Mutating a nanobody against archaeal Gar1

The starting design was a 121-residue nanobody that sat against a set of strands and a loop on Gar1, an H/ACA RNA-protein complex protein from unclassified Theionarchaea. All structures and binding outcomes here came from computational prediction, and none was measured.

Target sequence: MREIGEVVSQFNRFLICRSDRKANNYLGETVYSADGKVVGKVVDVFGPVKAPYLKILKKNGEDVKALYLKQKPRGTHHHPNKRYIKVA

Starting nanobody: QVQLQESGGGVVGPGGSLRLACAFSGRTFGVNDVAWFRQTPGEERDFVAAILLSNGISSYGDFVEGRFTITRDNAKNTVNLQMNFLKPEDTADYYCAAEQFSSSGRLKIYWGQGTQVTVSS

Computed backbone of the complex, before any changes:
């Protein structure tokens, strides 16, 4: 598993964390805590193109400090970009 | 900053229904999601429901048990909470809250003043 970026908000069942330039690849992916338990799924990608954020719908209301993706060897890069939501 | 105003609270008998509304005004650009919480005196706020304004994905607290429905009307800058089959334990102050990037780029949570729901037997 690898850590995704800093968690910046957890005020409800939606949490926001920083991502990287591959953020669109994470849409729909399951995210995990450090101990390998499921936290939730990536439901939105938004923010600046070079510094995007992920919105994650948590499975439950428990706070987490860090989020992880399972490493997958697959590299398919075709993604719908119309789901981007800019932050003003 | 965004300003939030709840309405629709009141008194209803068990099994009754109420529809709460959360209206946004002021600087509404950049509101990402809206949540409802409830609170009884001396207790922490409980999560009720939340909705993403961009795509309508929503989530509910476990105690809701399918009785409440959160919806959005982006054209009117409102989010509604339909509450059906109300129980005495649903009696609380209900607050809406929104998360928004400030002009400085920091993420902040803004709360409404609350609306009282009372379910009396």
């Amino acid at each position: 598993m690898r850590e995704i970026g800093e968690v910046v908000s957890q005020f409800n069942r939606f949490l926001i964390c920083r991502s990287d330039r591959k953020a669109n690849n994470y849409l729909g992916e399951t995210v995990y805590s450090a101990d390998g338990k499921v936290v939730g799924k990536v439901v939105d990608v938004f923010g600046p193109v070079k510094a995007p954020y992920l919105k994650i719908l948590k499975k439950n209301g428990e706070d987490v400090k860090a989020l992880y993706l399972k490493q997958k060897p697959r590299g398919t890069h075709h993604h719908p970009n119309k789901r981007y939501i800019k932050v003003a | 900053q965004v300003q939030l105003q709840e309405s629709g609270g009141g008194v209803v008998g068990p099994g009754g229904s109420l529809r709460l509304a959360c209206a946004f005004s002021g600087r509404t650009f950049g509101v990402n999601d809206v949540a409802w919480f409830r609170q009884t005196p001396g207790e922490e706020r409980d999560f009720v429901a939340a909705i993403l304004l961009s795509n309508g994905i929503s989530s509910y607290g476990d105690f809701v048990e399918g009785r409440f429905t959160i919806t959005r009307d982006n054209a009117k800058n409102t989010v509604n909470l339909q509450m059906n089959f109300l129980k005495p334990e649903d009696t609380a102050d209900y607050y809406c809250a929104a998360e928004q990037f400030s002009s400085s780029g920091r993420l902040k949570i803004y709360w409404g003043q609350g609306t009282q729901v009372t379910v009396s037997s």

Residues are numbered sequentially along each chain, without an antibody scheme. The binder's CDR1, CDR2 and nearby framework surrounded the target's F11, N12, R13 and F14, with CDR2 extending to V43, D44 and K55. CDR3 reached the target's S9, F11, I16, F46 and Y53. Each design was compared with the parent sequence, meaning the best one up to that point.

The first design changed I to S at position 57, in CDR2. For binding to the target, this was predicted to be strongly detrimental. The isoleucine had rested against the target's F14 and V43, and with serine the complex could not be modelled reliably. A small polar side chain probably left that hydrophobic patch poorly covered.

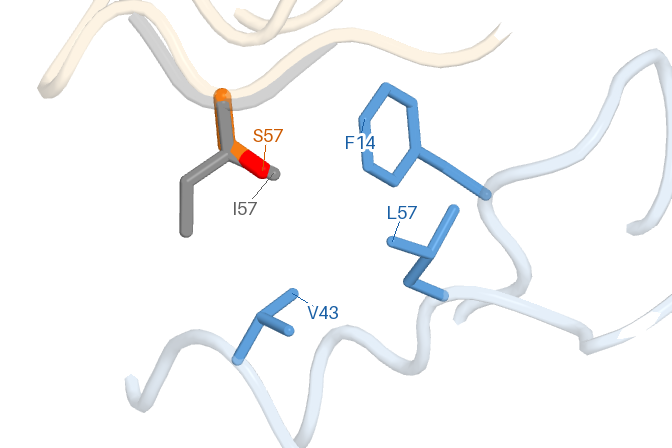
I to S at position 57, overlaid on the parent's pose near the target's F14, V43 and L57, with the old side chain gray, the new one orange and target residues blue. Throughout, dashed lines are the polar contacts of just the one model drawn; a bond that most other predictions lack is treated as absent in the text.

Carrying S to I at position 59, also in CDR2, the binder was expected to attach far less firmly. The serine had lain against the target's R13, and the mutant found no convincing placement. A branched hydrocarbon may have been a poor fit beside that charged residue.

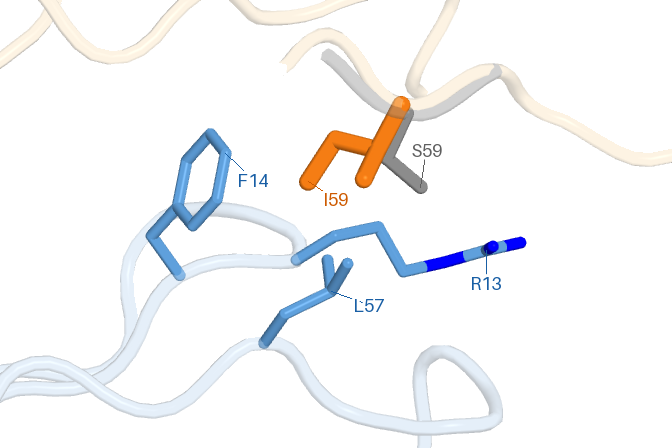
S to I at position 59, overlaid on the parent's pose near the target's R13, F14 and L57.

With the parent sequence as the baseline, S to R at position 54 together with S to I at position 59 sharply lowered predicted affinity. These CDR2 serines had supplied a hydrogen bond to the target's D44 and a contact with its R13, respectively. The new binding mode was uncertain. Since the isoleucine had already caused a large drop alone, this design said little about the arginine.

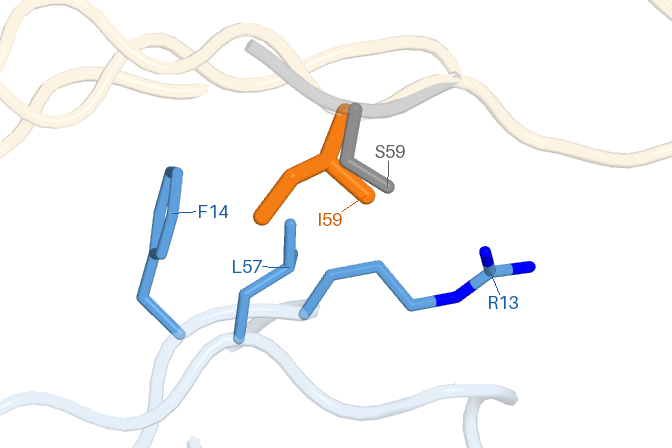
S to I at position 59 in the double mutant, overlaid on the parent's pose near the target's R13, F14 and L57.

The next design paired S to T at position 58 with S to P at position 59, which was predicted to be very harmful to binding. The binder's S58 had only grazed the target's F14 and L57, while S59 met R13. No dependable complex emerged. Proline restricts the backbone and might have disturbed the neighbouring hydrogen bond from the binder's Y60 backbone to R13, but the two mutations could not be separated.

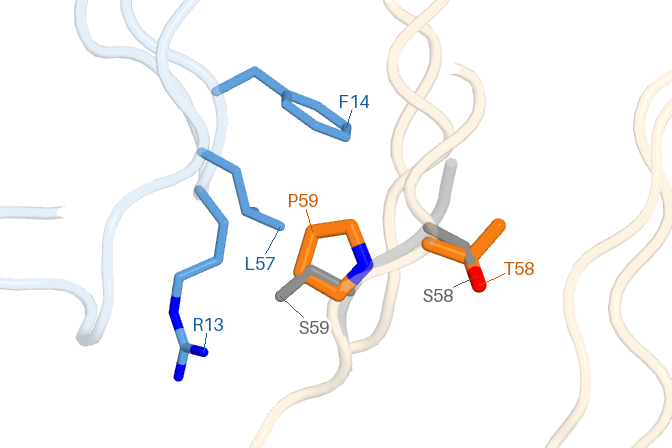
S to T at position 58 and S to P at position 59, overlaid on the parent's pose near the target's R13, F14 and L57.

With D to Y at position 33, in CDR1, the binder was expected to hold on much more weakly. The aspartate had made a hydrogen bond to the target's N12, a salt bridge to K55 and a contact with F14. The mutant's position on the target was unresolved. Tyrosine is uncharged and much larger, so it probably both gave up the salt bridge and crowded the site.

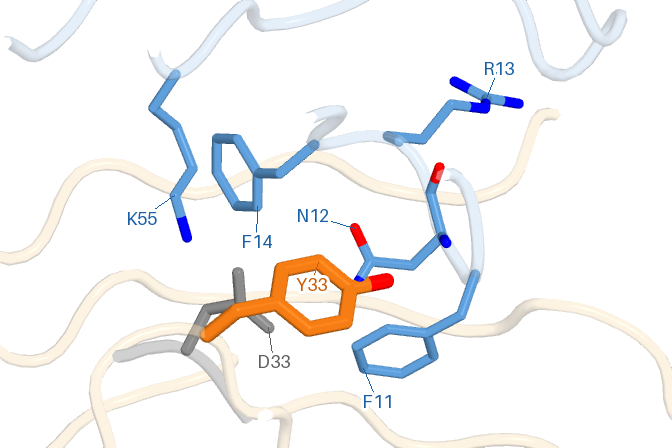
D to Y at position 33, overlaid on the parent's pose near the target's F11, N12, R13, F14 and K55.

Relative to the parent sequence, L to G at position 52 greatly reduced predicted affinity. This CDR2 leucine had nestled among the target's F14, V43 and K55, and the glycine version could not be placed with confidence. Removing the side chain presumably left a gap, and may also have loosened the loop.

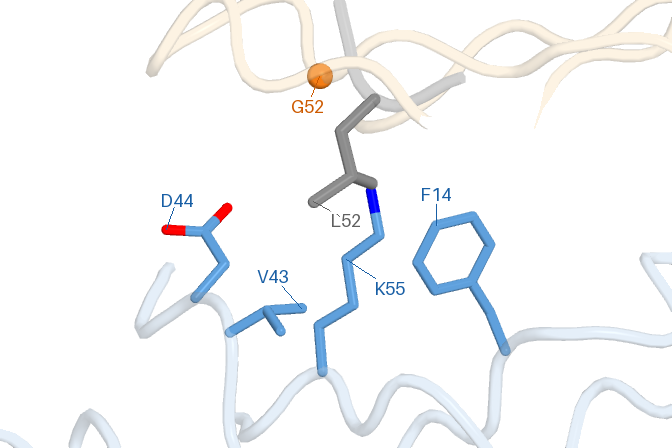
L to G at position 52, with the target's F14, V43, D44 and K55.

Two CDR3 mutations came next, F to L at position 101 and L to V at position 107. For binding to the target, the pair was predicted to be strongly beneficial. The binder's L101 kept the phenylalanine's contacts with the target's F46 and Y53, while position 107 traded the target's I16 for S9. Elsewhere, the binder's D33 gained contact with F11, and its E99 with I16. The binder's A35 lost contact with N12, and Y60 lost its backbone hydrogen bond to R13.

Both new side chains were smaller but still hydrophobic, which may have let CDR3 settle more comfortably against the strands. Neither was tested alone, so the gain belonged to the pair. This design became the parent sequence.

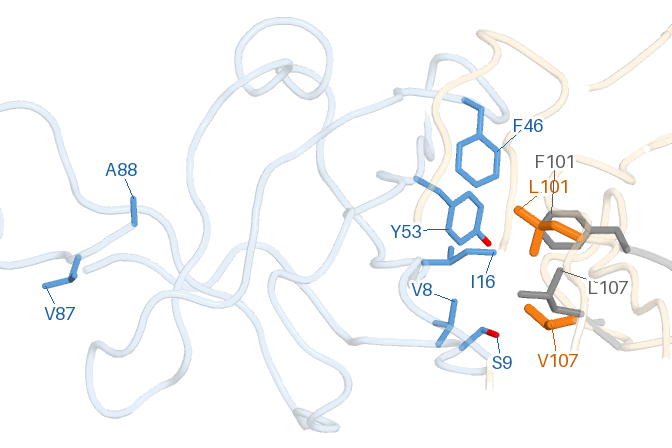
F to L at position 101 and L to V at position 107, with target residues including V8, S9, I16, F46 and Y53.

Carrying S to D at position 59 and V to M at position 107, the binder was expected to attach far less firmly. The aspartate kept the serine's contact with the target's R13, formed a salt bridge with it and also reached L57. The methionine left the target's S9 for I16 and F46, and the binder's G105 gained a backbone hydrogen bond to Y53.

However, the binder's D62 lost its own salt bridge to R13, its I57 lost contact with F14, and its D33 with F11. The new salt bridge may therefore have merely replaced an existing one while packing suffered, though either mutation could have been responsible.

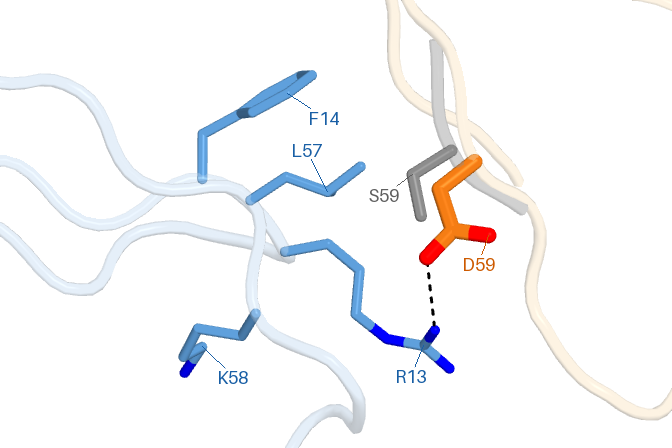
S to D at position 59, with the target's R13, F14, L57 and K58.

Against the parent sequence, I to F at position 51, in CDR2, lowered predicted affinity. Both side chains made only marginal contact with the target's F14. The binder's A35 regained N12 and its W111 reached F11, while D33 lost F11. These shifts did not clearly explain the drop, although the larger ring may have altered how the nanobody supported CDR2.

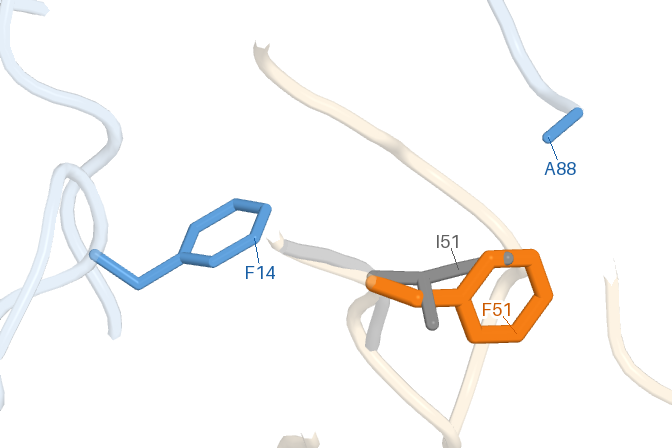
I to F at position 51, with the parent overlaid on the new pose and the target's F14 and A88 drawn.

For binding, L to N at position 52 was predicted to be highly detrimental. In this parent the leucine lay against the target's F14 and K55, and its replacement left the binding mode in doubt. Asparagine is close to leucine in size but polar, which suggested that filling the space was not enough beside an aromatic ring and a lysine's hydrocarbon stem.

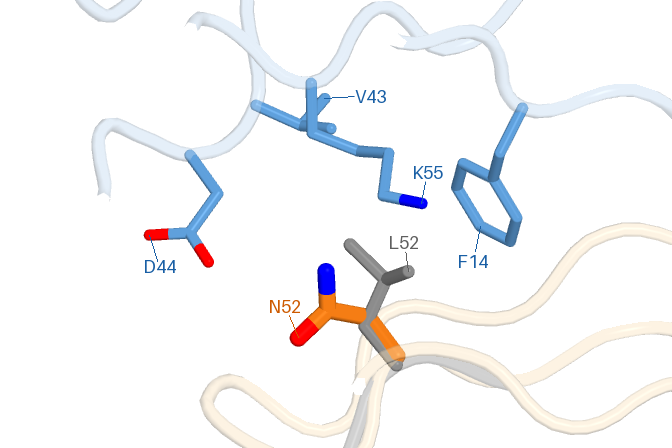
L to N at position 52, overlaid on the parent's pose near the target's F14, V43, D44 and K55.

With V to N at position 107, the binder was expected to attach much more loosely. The valine had sat against the target's S9, and the asparagine version gave no trustworthy complex. Although S9 is polar, the target's V8 and I16 were nearby, so an amide may have been costly to bury there.

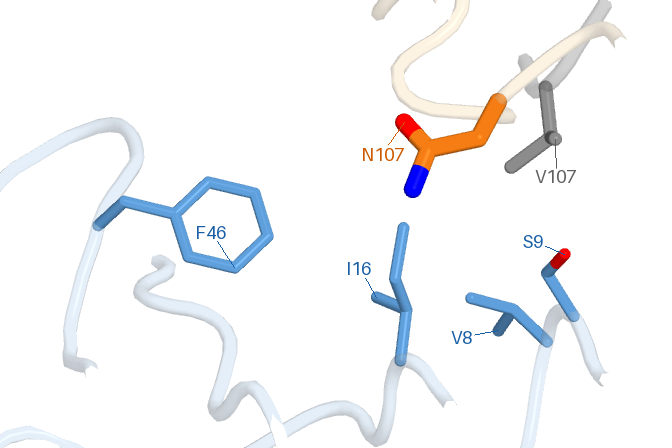
V to N at position 107, overlaid on the parent's pose near the target's V8, S9, I16 and F46.

Taking the parent sequence as the baseline, I to E at position 51 plus L to V at position 52 cut predicted affinity steeply. The isoleucine had only brushed the target's F14, whereas the leucine had met both F14 and K55. Where the mutant sat was unclear. The shorter valine may have fallen short of those partners, or the glutamate's charge may have unsettled CDR2.

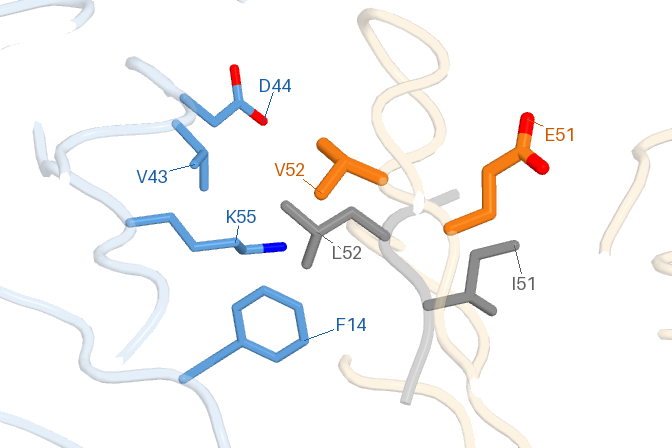
I to E at position 51 and L to V at position 52, with the target's F14, V43, D44 and K55.

Another design combined S to R at position 54 with S to T at position 58, and was predicted to be detrimental to binding. In place of the serine's hydrogen bond to the target's D44, the arginine lay against D44, formed a salt bridge with it and hydrogen-bonded to the V45 backbone. The threonine stayed peripheral, skimming the target's L57 as well as F14.

Meanwhile, the binder's D33 lost its hydrogen bond to N12 and its contact with F14, and E99 lost contact with I16. Those losses may have outweighed the new bonds, but this design alone could not show which mutation caused them.

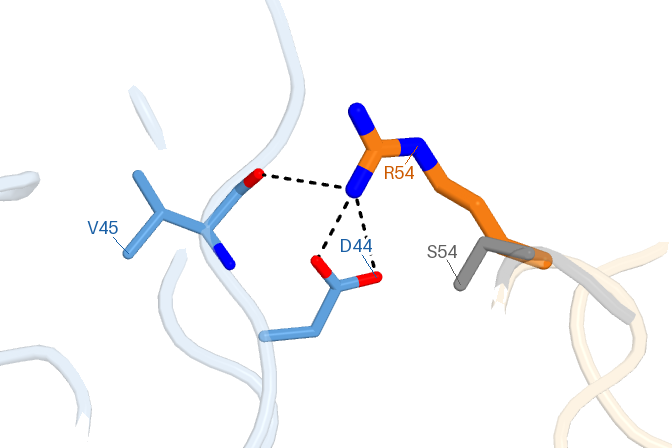
S to R at position 54 in the double mutant, with the target's D44 and V45.

Carrying I to S at position 51 and L to M at position 52, the binder was expected to hold the target far less firmly. Nothing reliable could be said about contacts replacing the leucine's with the target's F14 and K55, or the isoleucine's slight one with F14. Methionine is hydrophobic but unbranched and flexible, so it may have fitted less well. The serine could equally have weakened the loop's support.

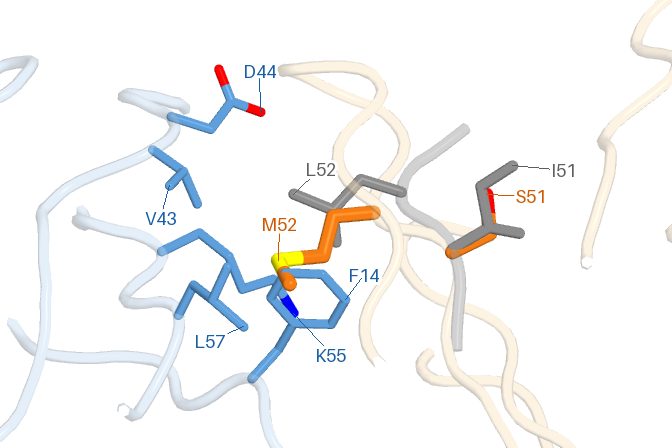
I to S at position 51 and L to M at position 52, overlaid on the parent's pose near the target's F14, V43, D44, K55 and L57.

Compared with the parent sequence, S to N at position 59 with G to P at position 105 brought a large fall in predicted affinity. The serine had contacted the target's R13, and the CDR3 glycine had been just within reach of its Y53. The mutant could not be positioned with any certainty. Asparagine may have been too large for its site, or proline may have blocked a loop shape that glycine allowed.

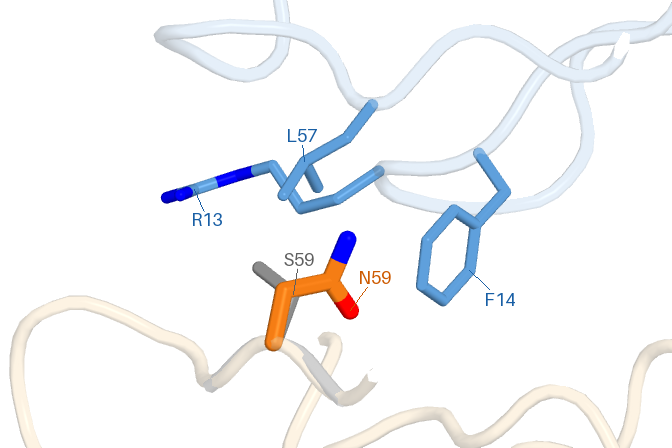
S to N at position 59, overlaid on the parent's pose near the target's R13, F14 and L57.

For binding to the target, L to F at position 52 was predicted to be severely detrimental. The leucine's fit against the target's F14 and K55 gave way to an ill-defined complex. Phenylalanine is hydrophobic too, so together with the glycine and asparagine results, this suggested that the site selected for size and shape as well as polarity.

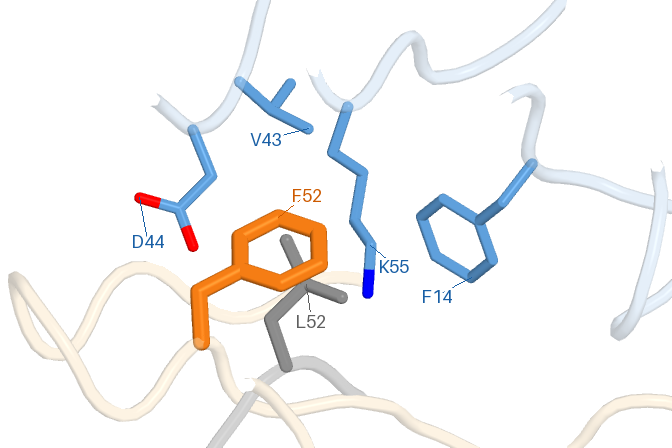
L to F at position 52, with the target's F14, V43, D44 and K55.

Carrying only S to R at position 54, the binder was expected to attach more firmly. Where serine had offered a hydrogen bond to the target's D44, arginine made a salt bridge, lay against D44 and F46, and hydrogen-bonded to the V45 backbone. The binder's D33 also gained a packing contact with K55. Arginine's length and positive charge appeared to suit this acidic spot and its available backbone.

The same mutation had fared worse on this parent alongside S to T at position 58, which pointed to the threonine as the liability in that pairing. The single mutant became the parent sequence.

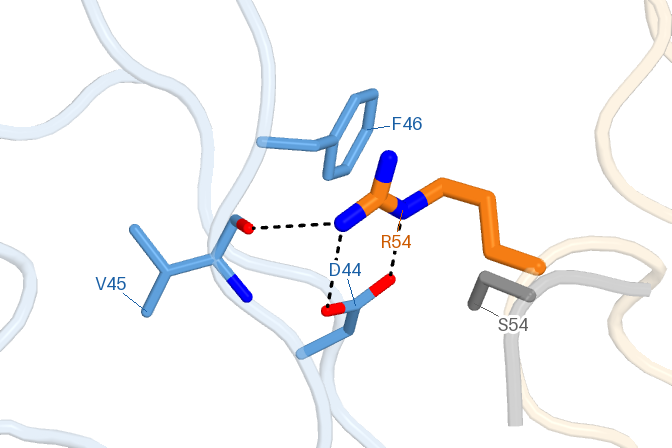
S to R at position 54, with the target's D44, V45 and F46.

That design was the best overall, with a confidently modelled interface and far better predicted binding than the start. It carried S to R at position 54, F to L at position 101 and L to V at position 107.

Final nanobody: QVQLQESGGGVVGPGGSLRLACAFSGRTFGVNDVAWFRQTPGEERDFVAAILLRNGISSYGDFVEGRFTITRDNAKNTVNLQMNFLKPEDTADYYCAAEQLSSSGRVKIYWGQGTQVTVSS

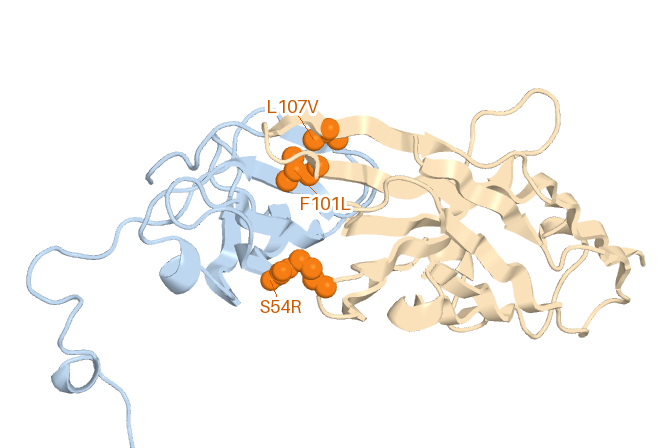
The final complex, with the target pale blue, the binder pale orange and the side chains that differ from the start as orange spheres.

On this target, the predictions favored well-fitted hydrophobic side chains bordered by complementary charges. The binder's L52 and I57 covered the target's F14, while its F37 and I109 met F11. In CDR3, the favored pair was L101 against the target's F46 and Y53, and V107 against its V8 and S9. Among the charged residues, the binder's D33 engaged the target's N12 and K55, and its R54 engaged D44 and the V45 backbone. The binder's E99 and D62, never mutated, formed salt bridges with K55 and R13, respectively.

The predictions argued against polar replacements at binder positions 52, 57 and 107, shrinking or enlarging L52, and putting a bulky neutral residue in place of D33. They also favored keeping the small S59 and leaving the peripheral I51 and S58 alone, though much of that evidence came from paired mutations. New contacts looked most useful when the existing ones around the target's F11 to F14 survived.